Designing a minibinder against an E2 ubiquitin-conjugating enzyme

The target, an E2 ubiquitin-conjugating enzyme: MSTPARKRLMRDFRRLQQDPPAGISGAPQDNNILLWNAVIFGPDDTPWDGGTFKLTLQFTEDYPNKPPTVRFVSRMFHPNIYADGSICLDILQNQWSPIYDVAAILTSIQSLLCDPNPNSPANSEAARLFSENKREYNRRVKDIVEQSWTAD

The starting binder, 82 residues long: EKRSAIVERKRENYRILKRIFKELQKKNREELKELLSEYDDDDDDDDDDGGDDDDDFFSGFVSLSRKFFEQLFDLIERFLRA

Predicted starting complex, target first:
Amino acid sequence: MSTPARKRLMRDFRRLQQDPPAGISGAPQDNNILLWNAVIFGPDDTPWDGGTFKLTLQFTEDYPNKPPTVRFVSRMFHPNIYADGSICLDILQNQWSPIYDVAAILTSIQSLLCDPNPNSPANSEAARLFSENKREYNRRVKDIVEQSWTAD
Amino acid sequence: EKRSAIVERKRENYRILKRIFKELQKKNREELKELLSEYDDDDDDDDDDGGDDDDDFFSGFVSLSRKFFEQLFDLIERFLRA
Repeated sequence: MSTPARKRLMRDFRRLQQDPPAGISGAPQDNNILLWNAVIFGPDDTPWDGGTFKLTLQFTEDYPNKPPTVRFVSRMFHPNIYADGSICLDILQNQWSPIYDVAAILTSIQSLLCDPNPNSPANSEAARLFSENKREYNRRVKDIVEQSWTAD
Repeated sequence: EKRSAIVERKRENYRILKRIFKELQKKNREELKELLSEYDDDDDDDDDDGGDDDDDFFSGFVSLSRKFFEQLFDLIERFLRA
């Protein structure tokens, strides 16, 4: 018997495949709808352009009442992304709502790349460069884009 | 300046990858639409053993979309990491 979380994730999956946001793709891992892989391409006309970033989403049976745990697998350099790939984003924490689906989660993360939140620093060096030396910040982001192509 | 040439080649390959990615998404959408049509038309895909209709339908969805997602990873390997 399928659970409410699994039924909701199937509907989220259907919507994601039938109406995908630009530069976003995702699917459950083998035989486990509670664990997904995703790819986010960096937005055009930004330093992130060319970035090919892999993520995982770990759901629980309490979804959609609780958000998934989302983590970048790709190495990142961003004010709101921890070194271990976890993400400081309000909709994944205290501003979660059951109305958000997988497409909305991934779209919000893609938008976060270009719109860091100064009130949620997860990487103090990235936050400092973003505010104090944008030229060097953008150089570091371009290095990360190139590293996403080699992905070990 | 060999490193610069590699980066330029990979940027060009990235543009190609994005075009193919859009075509893969279209193909995935069409195959999922056909899968949904099979379930919607009859509702009696019926050789299920009773308690797991959602599981069979879900398994078909996941299998098809996993196939297309694996194609995306293969393209990433061929165009960006090779």

The binder lays two helices across a site that runs from the target's helical M10, F13 and R14, over strands carrying V39 and F41, to W149 near its C-terminus. The target's D30 and D44 offer negative charges in nearby loops. Every structure and outcome here comes from computational prediction, with nothing measured. Each round modifies the current lead, the best design so far.

What does L36Q do in the binder's first helix? Predicted binding is about the same, and the starting design stays. Leucine rests against target R14, while glutamine only grazes target Q18, so the leucine contact appears dispensable.

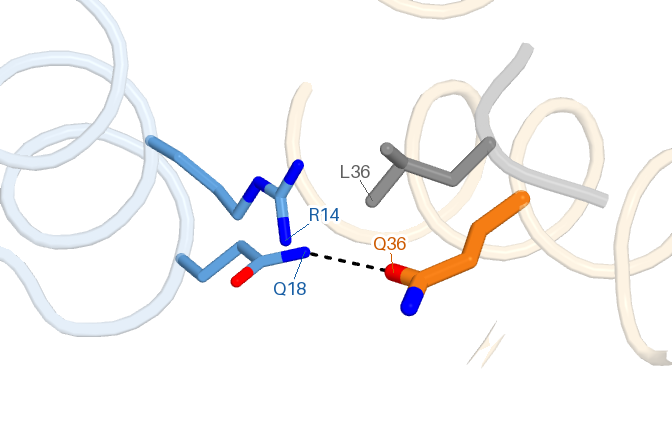
L36Q near target R14 and Q18, with the old side chain gray, the new one orange and target residues blue. Only one of the repeated predictions is pictured each time, with dashes for its possible hydrogen bonds; some don't hold up in repeat predictions, and the text doesn't count them.

How about F69M in the second helix? It is predicted to improve binding and becomes the current lead. Phenylalanine spreads over target S25 to A27 and N37 to V39. Methionine keeps only G26, A27 and N37, and binder R3 loses its salt bridge to target E146. The contacts don't explain the gain, though a flexible chain may fit this strand surface more easily than a rigid ring.

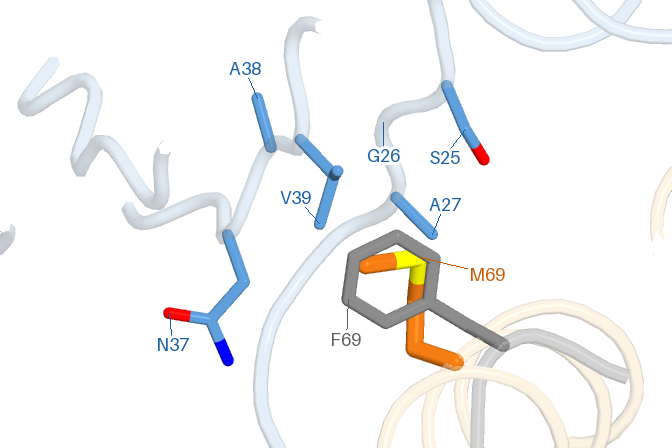
F69M with target S25 to A27 and N37 to V39.

What happens with F61A? It scores below the current lead. Phenylalanine covers target M10 and F13, whereas alanine reaches only F13, and binder L32 loses target R14. Small gains elsewhere don't compensate, which suggests this hydrophobic patch needs a large side chain.

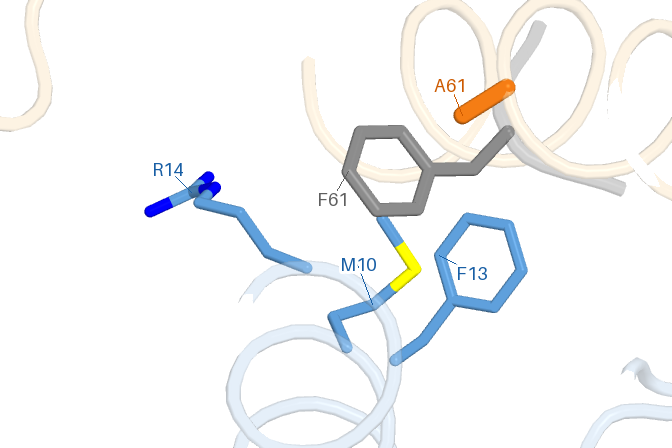
F61A beside target M10, F13 and R14.

And K10L, N28H and L80Y together? They are predicted to be very harmful, leaving no reliable placement for the binder. In the current lead, binder K10 and L80 both lean on target W149, and binder N28 hydrogen-bonds to target Q17. Disturbing both neighbors of the tryptophan may be costly, but no single substitution can be blamed.

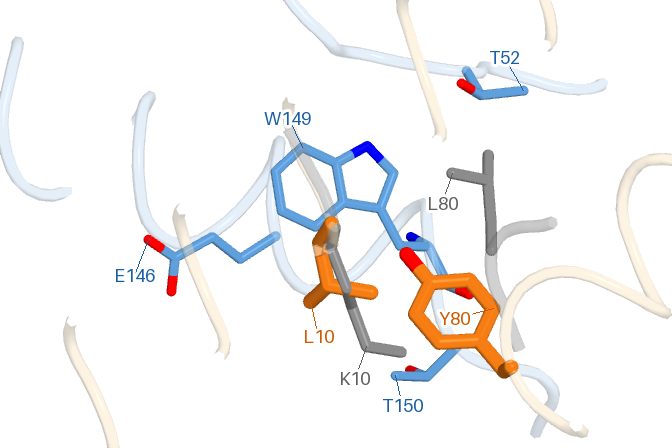
L80Y and K10L overlaid on the earlier pose, with target T52, E146, W149 and T150.

What comes of pairing V62F with F73Y? The pair is predicted to boost binding and is carried forward. Valine meets only target N31, while the larger phenylalanine extends to N32 and I33. Tyrosine keeps the old ring's contact with target K54 but gives up N37. Elsewhere, binder S65 gains a hydrogen bond to the target's P28 backbone, while binder Q25 and N28 lose theirs. Wider coverage of the target loop is a plausible cause, though neither change is tested alone.

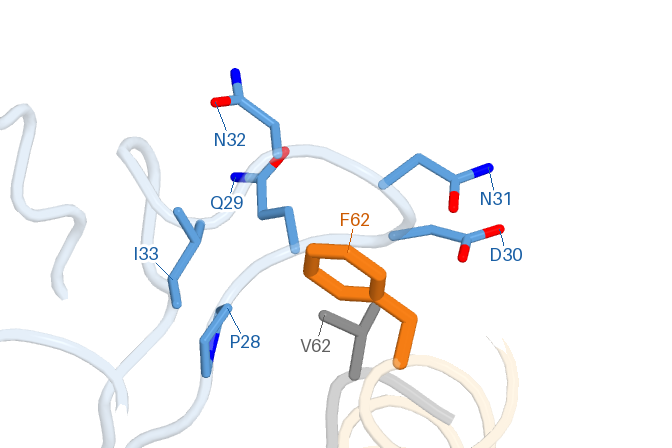
V62F along the target loop from P28 to I33.

Where does L72H leave the design? It scores far below the current lead, and the model cannot settle on a bound arrangement. Leucine sits against target V39, a hydrophobic pairing. Polar histidine probably pays to shed water there without finding a hydrogen-bonding partner.

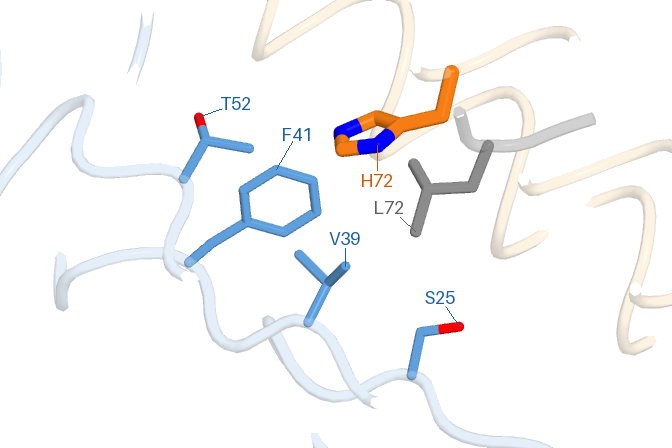
L72H overlaid on the earlier pose, with target S25, V39, F41 and T52.

What is the effect of R66I? It is predicted to diminish binding. Arginine lies along target D30 and forms a salt bridge with it, while the short, uncharged isoleucine merely brushes D30 and N31. Binder F61 also loses target P28 and I33. This acidic spot seems to prefer a long, positive partner.

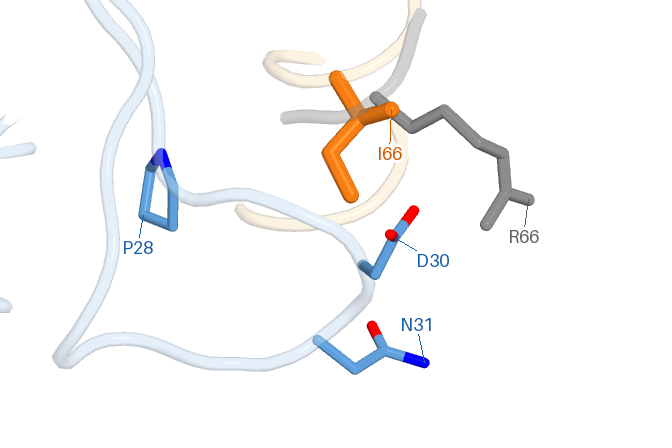
R66I near target P28, D30 and N31.

How do F57Y, F58E and F68K fare? They are predicted to impair binding severely, with no dependable complex emerging. Binder F57 and F58 both cover target M10, and binder F68 lightly touches target Q17. All three replacements are more polar, and a charge beside the greasy methionine is a reasonable suspect, though the effects can't be separated.

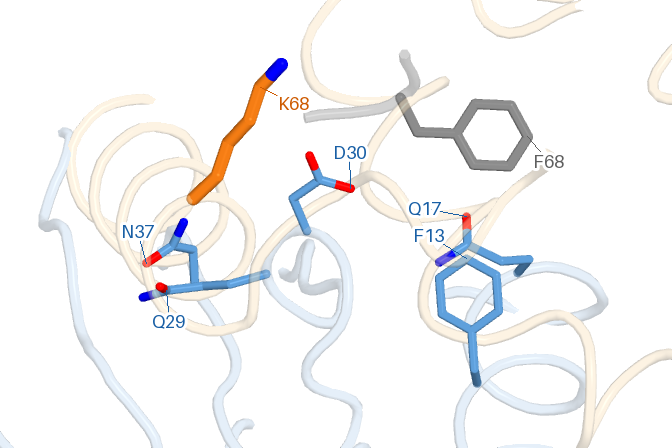
F68K overlaid on the earlier pose, with target F13, Q17, Q29, D30 and N37.

What about Y14L with I76Y? This variant scores far below the current lead, and its position on the target is uncertain. Binder Y14 had rested on target F41 and G50, and binder I76 on target T52. Losing a ring at one position or adding bulk at the other could each spoil the fit.

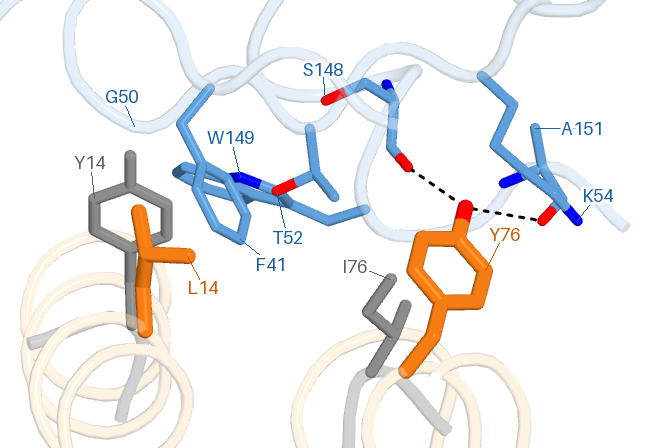
Y14L and I76Y amid target F41, G50, T52, K54, S148, W149 and A151.

How does S65E play out? It is predicted to be very harmful. Serine hydrogen-bonds to the target's P28 backbone, whereas glutamate presses against target F13 and P28, and binder F62 loses target N31. The likely problem is a longer, charged side chain in a tight, nonpolar space.

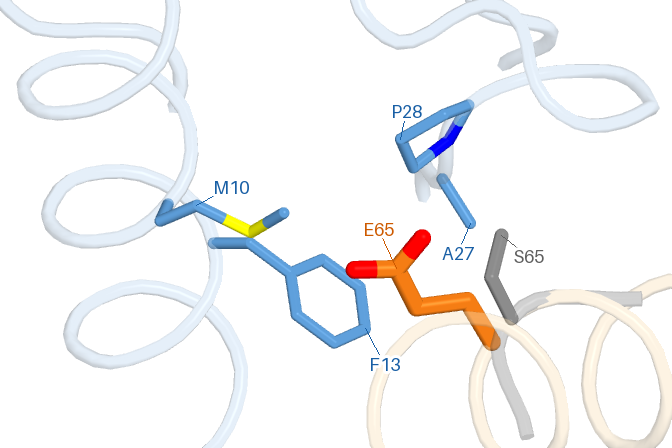
S65E among target M10, F13, A27 and P28.

What follows from Q25V, D40L and F58H? The trio is predicted to impair binding. Valine keeps glutamine's contact with target P20, and leucine skims target M10, R11 and R14, where aspartate had no steady partner. Histidine, however, makes only faint contact with target M10. Thinner hydrophobic cover there may be the cost, though it isn't isolated.

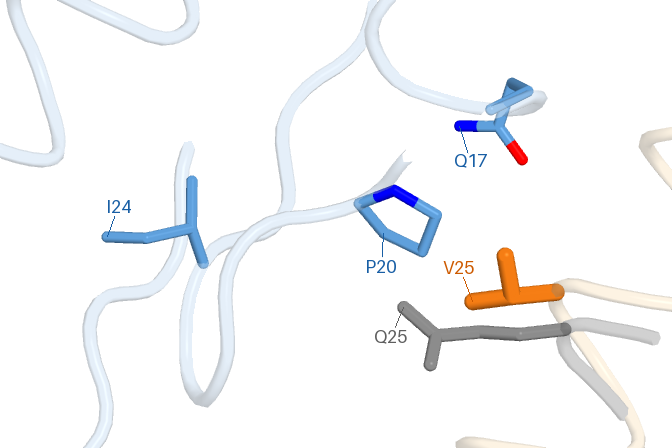
Q25V with target Q17, P20 and I24.

And R29E, F61W and R81L? Together they score below the current lead. Glutamate still meets target Q18, and tryptophan covers the same target M10, F13, P28 and I33 as phenylalanine. Leucine trades arginine's hydrogen bond to the target's W149 backbone for contact with W149 to A151, and removes a positive charge near target K54. Binder V7 loses W149 and binder S65 loses its hydrogen bond, but no clear cause stands out.

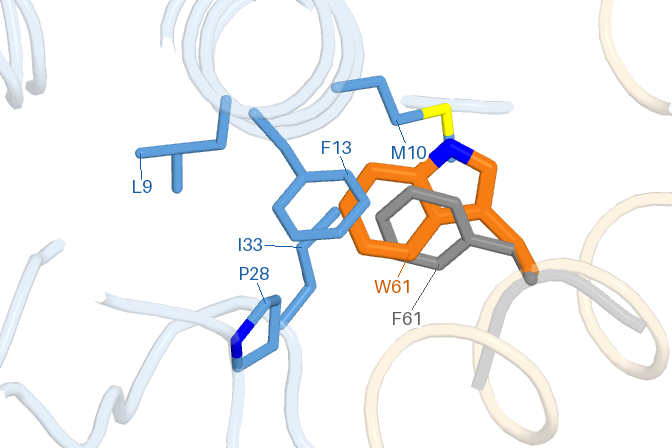
F61W with target L9, M10, F13, P28 and I33.

What do S65Y, F68S and L80M bring? They are predicted to diminish binding. Tyrosine replaces serine's hydrogen bond with contact on target F13 and P28. Position 68 stays marginal at target Q17, and methionine keeps target W149 but loses T52. Binder F57, F61 and F62 each give up a contact, hinting that bulk at 65 nudges the helix away.

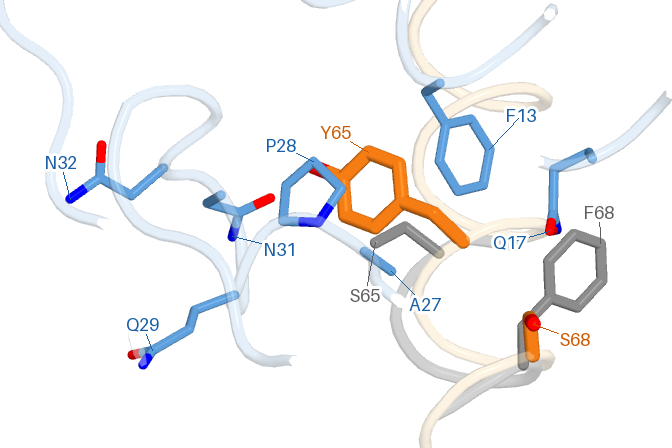
S65Y and F68S near target F13, Q17, A27, P28, Q29, N31 and N32.

What does D47G do in the binder's connecting loop? It is predicted to be harmless but no real help, so it isn't kept. Neither residue makes steady contact with the target, and new contacts between binder R81 and target T150 and A151 make no evident difference.

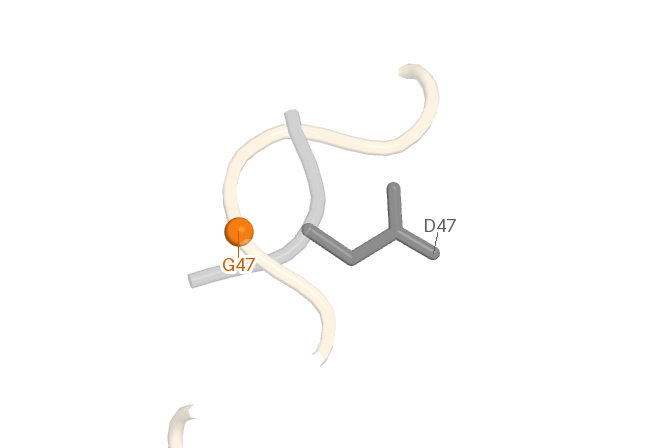
D47G, with no target residue close enough to draw.

How about K18H with L36E? The pair scores below the current lead. Histidine touches target F41 but gives up lysine's salt bridge to target D44. Glutamate keeps leucine's contact with target R14 and adds a salt bridge. Since position 36 tolerated glutamine, suspicion leans toward the lost lysine, without proof.

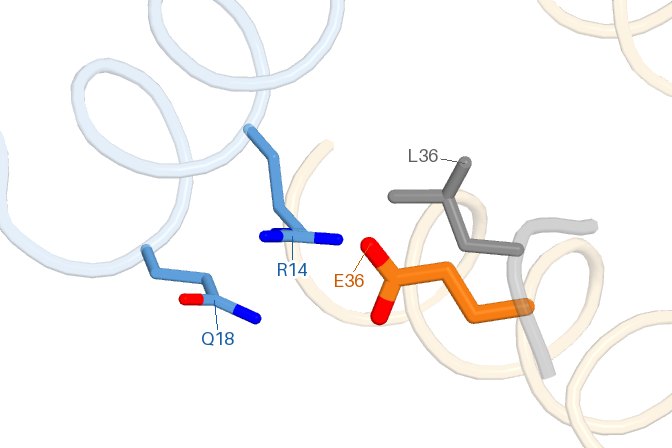
L36E beside target R14 and Q18.

What happens with K18P, Q25N and F58W? They are predicted to be harmful. Proline also trades the target D44 salt bridge for F41, and it tends to distort helices. The shorter asparagine loses target P20, while tryptophan keeps target M10 and adds I33. Binder Y14 shifts off target F41, so a disturbed first helix may outweigh the added contact.

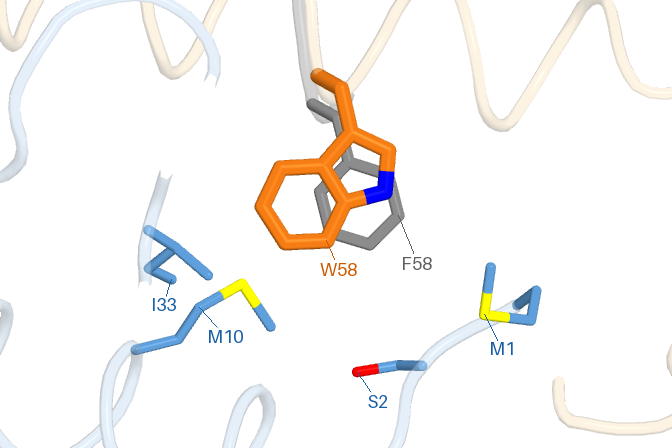
F58W with target M1, S2, M10 and I33.

Where do F21H, S65A and F68I take the design? They are predicted to improve binding, giving a new current lead. Histidine loosens phenylalanine's hold on target S25 and F41. Alanine gives up serine's hydrogen bond but nestles against target F13, and isoleucine turns a glancing contact with target Q17 into a firmer one with both F13 and Q17. Closer nonpolar packing around F13 may explain the gain, though credit belongs to the set.

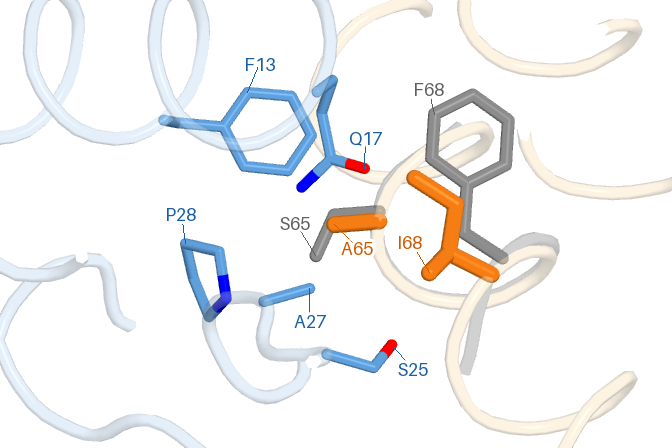
F68I and S65A with target F13, Q17, S25, A27 and P28.

That design is the best overall. It carries F21H, V62F, S65A, F68I, F69M and F73Y, and it scores far above the start, with a confidently predicted interface.

Its sequence: EKRSAIVERKRENYRILKRIHKELQKKNREELKELLSEYDDDDDDDDDDGGDDDDDFFSGFFSLARKIMEQLYDLIERFLRA

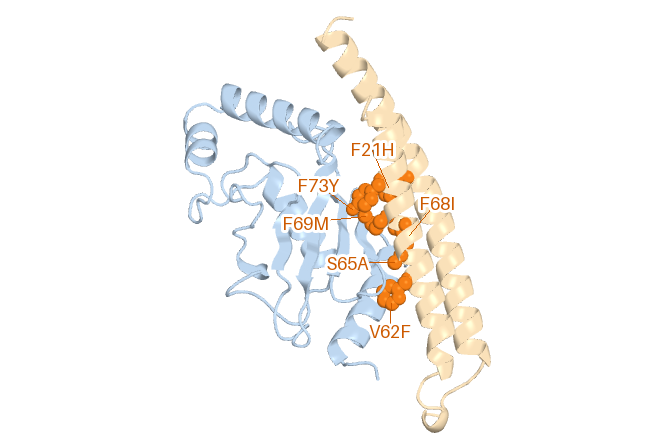
The final complex, with the target pale blue, the binder pale orange and the changed side chains as orange spheres.

For this target, the predictions favor a hydrophobic core along the binder's second helix. That means phenylalanine at 61 over target M10 and F13, methionine at 69 on the target's strands, and leucine at 72 against target V39. With less certainty, since they changed only in groups, they favor phenylalanines at 57, 58 and 62, tyrosine at 73, and isoleucine at 68 beside a small residue at 65.

Around that core, they favor arginine at 66 for target D30 and probably lysine at 18 for target D44. Binder Y14 on target F41, and K10 and L80 on target W149, also look worth keeping, while binder positions 36 and 47 show some freedom. The changes to avoid are shrinking 61, putting histidine at 72, removing the charge at 66, and placing charge or, probably, bulk at 65.